Mutating a minibinder against the ribonuclease toxin immunity protein CdiI

Target, CdiI from an unclassified Massilia (possibly one domain of the protein): MRKLSTIFKKFIGQNAVTQTKKVFESLNCHTDDEYQAKEFLNSMYSQGRFVRAIEGIVNREDIIVNDEYCLFPEPDLNEPIAHFEGVKFVAFDSELVISEAACSTIIDQACANYLRLHPEDTGEINAILQKRLF

Starting binder, 74 residues: MTSKYRGKANQDGKTIQVFANYDPDSDEVLIQNRAYDDETGDPDYLNFKMTKEQAAETSPEELMEVAILLFALQ

Modelled complex:
């Protein structure tokens, strides 16, 4: 207890720790058919990387962080995981492949929620979304 | 960005995980603490940053003990 309290004071006193809000609240892996995509975006938001993640997705760039992935097809790669149509999300050892249109809809929802929390980023988000090819 | 640490604990039907992600652009380490109920899979995150020097001085066991306390105080 005393040693743990000292370690706790060290991190809390030197580093800001706040409960991270979410862009998608109240997810359930049993009832949401798009759970993996929404959890991926919540995870990126929690890391302060939401805007960068949206930019990567609209540019069709693979994003791999910890145990969560957003992957795009690589038909020339000799790997079965790269052979699919759409956008692949992986979370907690389960995967989801959705159409680019469905992904685009999720991105719109996430960005709307994000901008409610961070209205100062509206110009940057809109600029990124104007580059979206799908 | 690269992941350096992984710790995992199960406490009261919840899974608590710790990841350490180095960001070369900022030269900082993001400690991502994730907790979820094993049945719903709706994680909560309590994250903080540390320097590379702080990360080098902090064991995975110490990071997990901090994570457990952070979620207990929620």
């Amino acid at each position: 207890m005393r040693k743990l309290s000292t370690i706790f004071k060290k991190f809390i006193g030197q580093n800001a720790v706040t409960q991270t809000k979410k862009v998608f609240e109240s997810l359930n892996c049993h009832t949401d058919d798009e759970y993996q995509a929404k959890e991926f975006l919540n995870s990126m938001y929690s890391q302060g990387r939401f805007v960068r993640a949206i930019e990567g997705i609209v540019n069709r760039e693979d994003i791999i962080v910890n145990d969560e992935y957003c992957l795009f097809p690589e038909p020339d790669l000799n790997e079965p995981i790269a052979h699919f149509e759409g956008v692949k999300f992986v979370a907690f050892d389960s995967e989801l492949v959705i159409s680019e249109a469905a992904c685009s809809t999720i991105i719109d929802q996430a960005c709307a929620n994000y901008l409610r929390l961070h209205p100062e980023d509206t110009g940057e988000i809109n600029a990124i979304l104007q580059k979206r090819l799908f | 960005m690269t992941s350096k640490y992984r710790g995992k604990a199960n406490q009261d039907g919840k899974t608590i995980q710790v990841f350490a992600n180095y960001d070369p652009d900022s030269d900082e380490v993001l400690i991502q603490n994730r907790a979820y109920d094993d049945e719903t899979g709706d994680p909560d995150y309590l994250n903080f940053k540390m320097t590379k020097e702080q990360a080098a001085e902090t064991s995975p066991e110490e990071l997990m003990e901090v994570a457990i306390l952070l979620f207990a105080l929620q």

The site had a hydrophobic helical face, formed by target L4, I7, F8, F11 and I12, and a more polar region. Binder helix 2 lay against the hydrophobic face. Strand 4 and the preceding loop ran past target V17, K22, S26 to H30, Y35 and E39, while strands 2 and 3 reached target S43, Q47, N66 to E68 and F92. All structures and outcomes here came from a structure prediction model, and none was tested experimentally. Each mutant was built on the best design so far, called the baseline, and compared with it.

The first mutant combined Q17→N and F48→V, and predicted binding was essentially unchanged. Q17, on strand 2, had only grazed target F92, and asparagine made no lasting contact. On strand 4, valine kept the phenylalanine's contacts with target F11 and N15 but no longer reached V17, suggesting that a full ring was dispensable. Binder Y36 also moved from target F92 to target E39, a shift that recurred with unrelated mutations. The starting design remained the baseline.

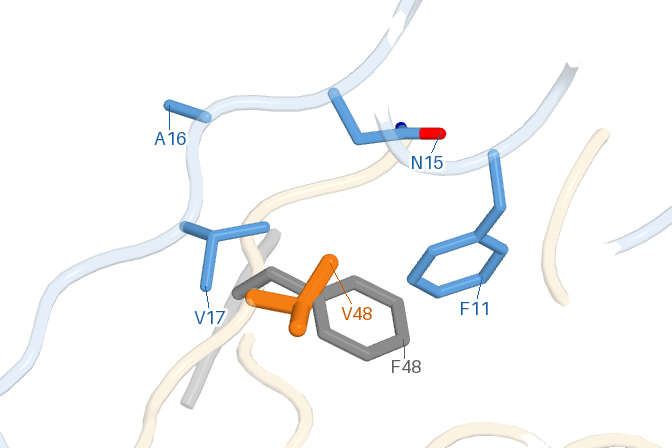
F48→V near target F11, N15 and V17, with the old side chain in gray, the new one in orange and target residues in blue. Here and below, any dashes link polar atoms that lie close in one sampled model; the text follows the consensus of the predictions, so the two can differ.

N21→M, on strand 2, left computed binding about where it was. Asparagine had hydrogen-bonded to target N66, whereas methionine only brushed Q47, V65 and N66. That bond seemed to contribute little, and the mutation was not kept.

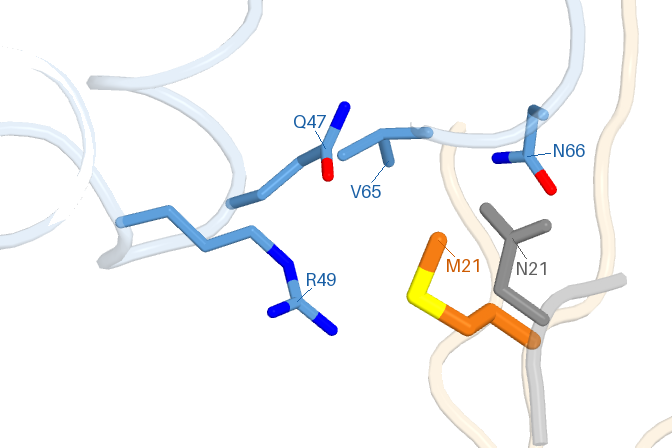
N21→M beside target Q47, V65 and N66.

F19→L, on the same strand, also performed like the baseline in silico. The ring had rested against target N66, and the smaller leucine made only glancing contact with N66 and D67. This polar loop probably offered little reward for hydrophobic bulk. F19 stayed.

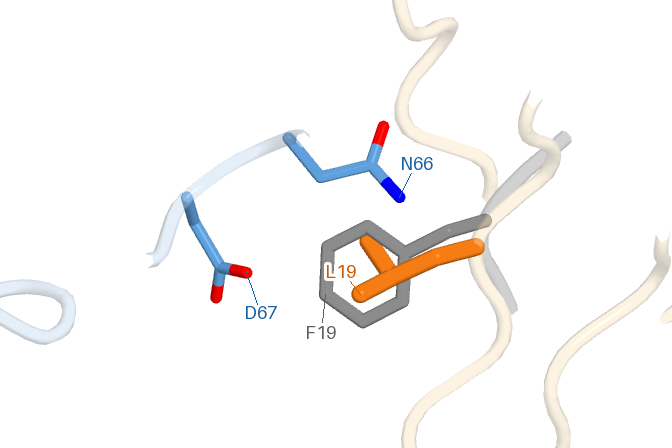
F19→L next to target N66 and D67.

G41→Y with D42→F, at the start of strand 4, was predicted to weaken binding greatly, and the mutant could not be placed reliably on the target. The G41 backbone had hydrogen-bonded to target Y35. D42 had formed a salt bridge with target K22, hydrogen-bonded to the L27 backbone and lain against S26 and L27. Phenylalanine could supply neither polar interaction, and tyrosine may have crowded the space at the glycine. The pair was discarded.

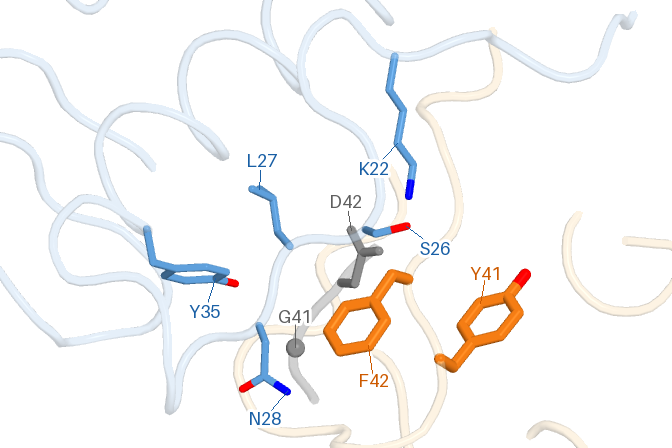
G41→Y and D42→F, laid onto the baseline pose, near target K22, S26, L27 and Y35.

G41→W with D42→W gave a large predicted loss as well, again with no dependable binding mode. These rings were bulkier still and likewise removed the charge facing target K22. The segment appeared to suit small, polar or flexible residues, although neither mutant separated the two positions. The baseline stood.

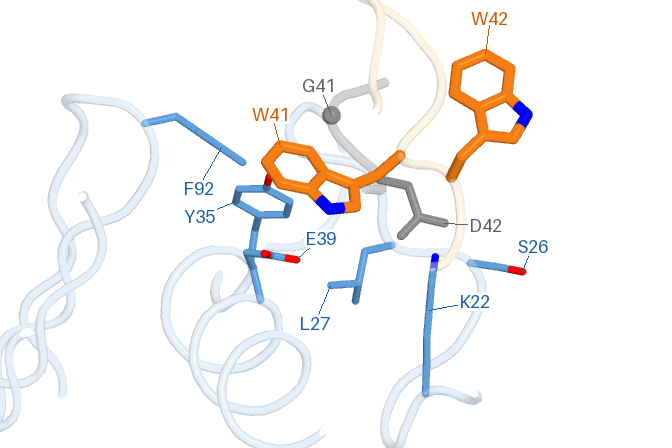
G41→W and D42→W, superposed on the baseline pose, near target K22, L27, Y35 and E39.

L46→Q made no appreciable difference to predicted binding. On strand 4, glutamine lay against target V17 as leucine had, presumably using its aliphatic portion. The contact did not seem to need a fully hydrophobic residue, but leucine was retained.

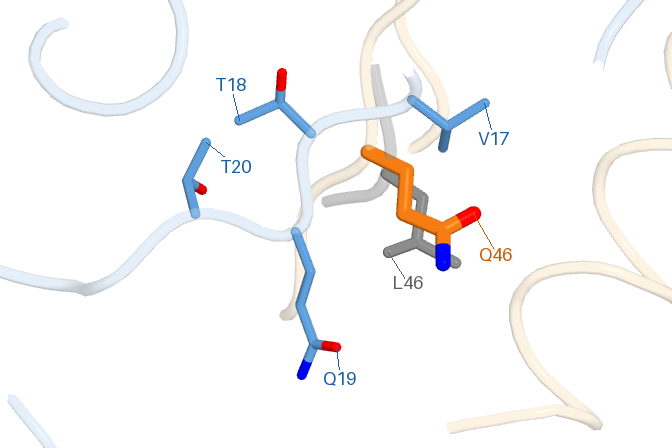
L46→Q alongside target V17 to T20.

With R34→K, on strand 3, computed binding held level. Arginine had formed salt bridges with target D67 and E68 and touched F92. Lysine gave up F92, kept those bridges and added one to target E39. Either positive side chain appeared to suit this acidic pocket, and R34 stayed.

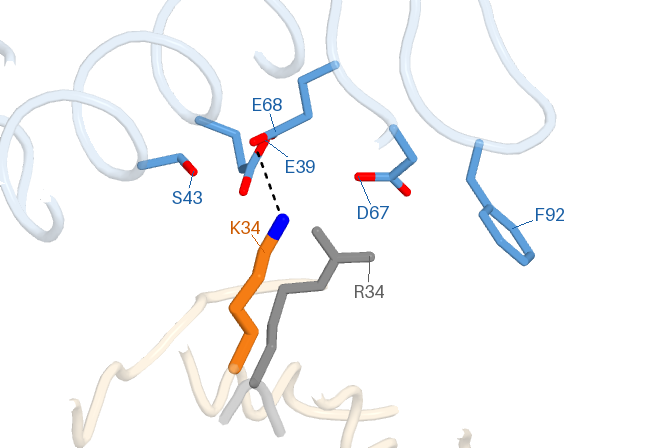
R34→K among target E39, D67, E68 and F92.

Y45→N together with E62→F underperformed by a wide margin in silico, leaving the binder's placement uncertain. Y45, on strand 4, had hydrogen-bonded to target E39 while its ring sat against S43 and S46. E62, on helix 2, had touched target I7. Asparagine was probably too short to replace the tyrosine, but the phenylalanine could also have contributed. Neither was kept.

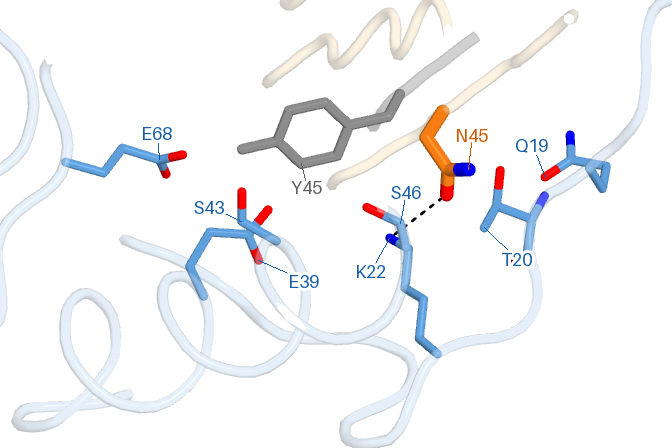
Y45→N near target E39, S43 and S46.

Y45→L alone was predicted to weaken binding. Leucine lost the hydrogen bond to target E39 and the contacts with S43 and S46, and binder D44 lost its salt bridge to target K22. New interactions, including a backbone hydrogen bond from L45 to target T20 and a salt bridge from binder K8 to target D93, did not compensate. Hydrophobicity alone seemed a poor substitute for a ring tipped with a hydroxyl, so Y45 remained.

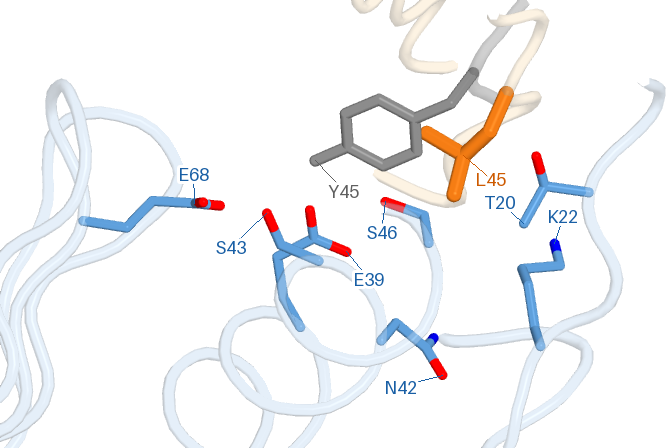
Y45→L with target T20, E39, S43 and S46.

D23→E with L69→F was neutral for predicted binding. Loop residue 23 went from no stable contact to a faint one with target R52. On helix 2, phenylalanine met target F8 just as leucine had, while binder E65 lost touch with target L4. The larger hydrophobic residue was accommodated without evident benefit, and the baseline was unchanged.

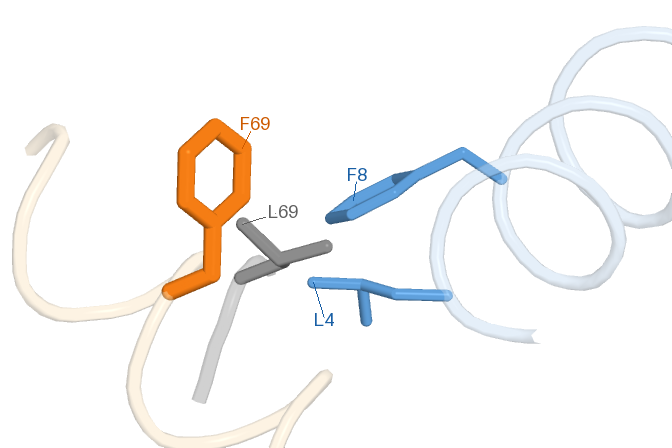
L69→F facing target L4 and F8.

D25→S with L70→K produced neither a predicted gain nor a loss. Loop residue 25 had no persistent target contact in either form. On helix 2, L70 had nestled against target F8 and I12, and lysine instead hydrogen-bonded to the F11 backbone. The new bond may have offset the lost hydrophobic contact. This mutant was set aside.

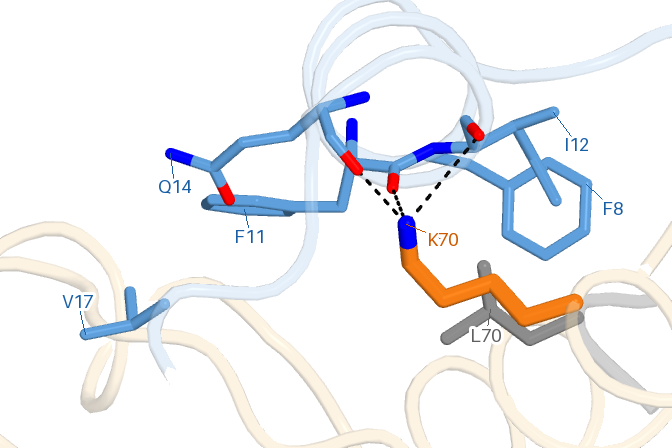
L70→K near target F8, F11 and I12.

Computed binding went down sharply for N21→S with Y45→E, and no trustworthy pose emerged. The mutant changed the residue bonded to target N66 and replaced the tyrosine bonded to target E39 with a like charge, which could repel that glutamate. Since methionine had been tolerated at 21 and leucine had not at 45, Y45→E was the likelier cause, though it was not tested alone. Both were dropped.

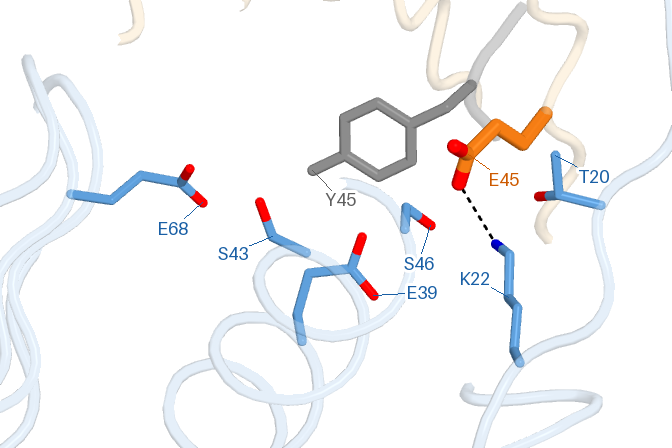
Y45→E near target E39, S43, S46 and E68.

P43→A, on strand 4, gave a large predicted gain. Alanine kept the backbone hydrogen bond to target K22 but lost proline's contacts with target E39 and F92. Elsewhere, binder S3 came against target N66, while binder F48 and Q54 lost contacts with target N15 and Q14, respectively. These changes did not explain the gain. Proline restricts the backbone and lacks an amide hydrogen, so removing it may have let the strand settle more naturally along the target. This mutant became the baseline.

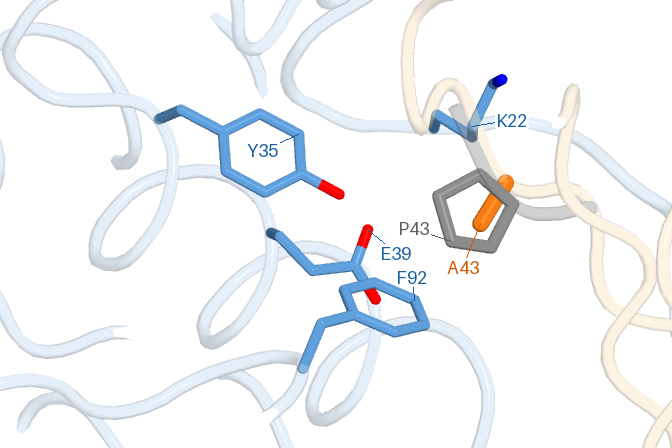
P43→A beside target K22, E39 and F92.

R34→W underperformed the new baseline in silico. Tryptophan lay against target N66 and E68 but could not reproduce the salt bridges to D67 and E68, and binder L30 lost its contact with target Q47. Taken with the neutral lysine result, this suggested that the pocket valued positive charge over bulk. R34 was retained.

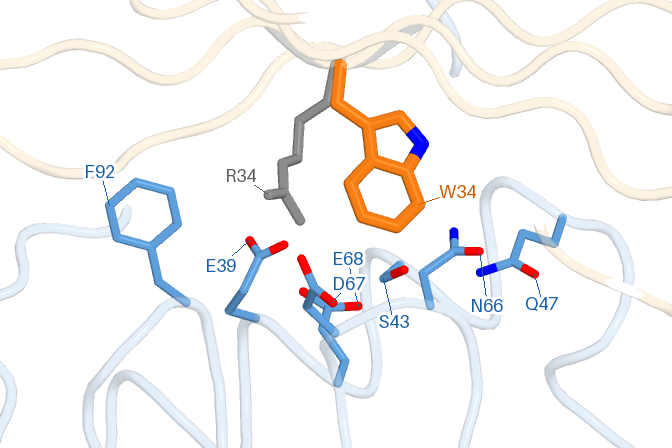
R34→W among target N66, D67, E68 and F92.

Q32→N with F48→I was predicted to strengthen binding. In the baseline, Q32 on strand 3 had hydrogen-bonded to target S43, S46, Q47 and N66, and the shorter asparagine kept only S46. F48 had by then been touching target F11 and I12, whereas isoleucine lay against N15. Binder N21 gained a hydrogen bond to target Q47, binder L46 moved from target V17 to Q19, and binder Y45 formed a backbone hydrogen bond with target T20. Smaller side chains may have let strand 4 pair more closely with the target's strand, but neither mutation could be credited alone. Both joined A43 in the baseline.

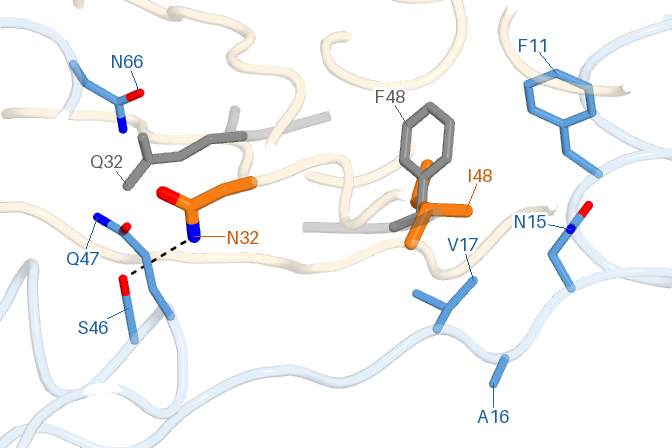
Q32→N and F48→I with target F11, N15, S46, Q47 and N66.

T2→S, on strand 1, had no discernible effect on computed binding. Neither residue made sustained contact with the target, which fitted a position outside the interface. T2 stayed.

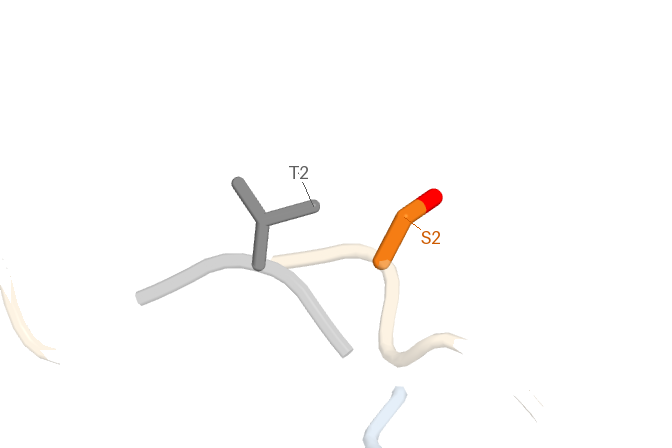
T2→S, with the old binder laid onto the new pose and no target residue close enough to draw.

E62→S roughly matched the baseline in silico. Serine still touched target I7 from helix 2, while binder L63 gained contact with target F11 and binder E65 lost target L4. Glutamate's length and charge appeared unnecessary there, but the mutation was not carried forward.

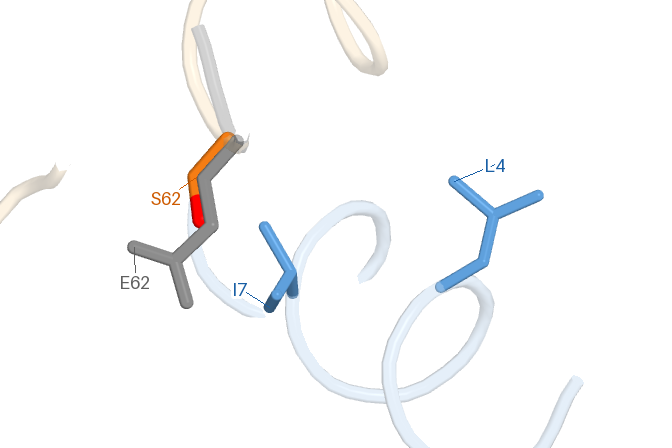
E62→S near target L4 and I7.

The best design carried Q32→N, P43→A and F48→I. It far outperformed the starting binder in silico, and its interface was predicted with confidence.

Final binder: MTSKYRGKANQDGKTIQVFANYDPDSDEVLINNRAYDDETGDADYLNIKMTKEQAAETSPEELMEVAILLFALQ

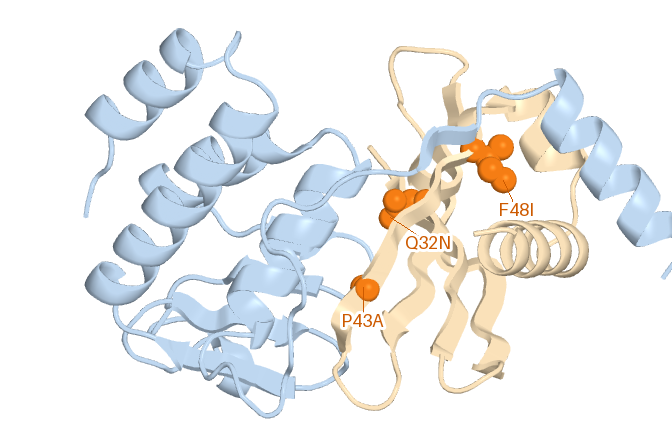
The final complex, with the target in pale blue, the binder in pale orange and the side chains that differ from the start as orange spheres.

The predictions favored a binder that laid strand 4 along the target's own strand, with the backbones of binder Y45, N47 and K49 bonded to target T20, T18 and A16, respectively. Alanine was strongly preferred to proline at binder position 43, and asparagine at 32 with isoleucine at 48 helped as a pair. Binder helix 2 covered target F8 and F11 with hydrophobic residues such as V66, L69 and L73, and the substitutions tried on that helix brought no predicted gain.

On the polar side, the predictions favored tyrosine at binder 45 against target E39, S43 and S46, arginine or lysine at binder 34 facing target D67 and E68, and glycine and aspartate at binder 41 and 42 near target Y35 and K22. Binder positions 2, 19, 21, 46 and 62 each tolerated the single mutation tried there. The changes to avoid, by these predictions, were paired aromatics at 41 and 42, replacing Y45, and trading the positive charge at 34 for a bulky ring.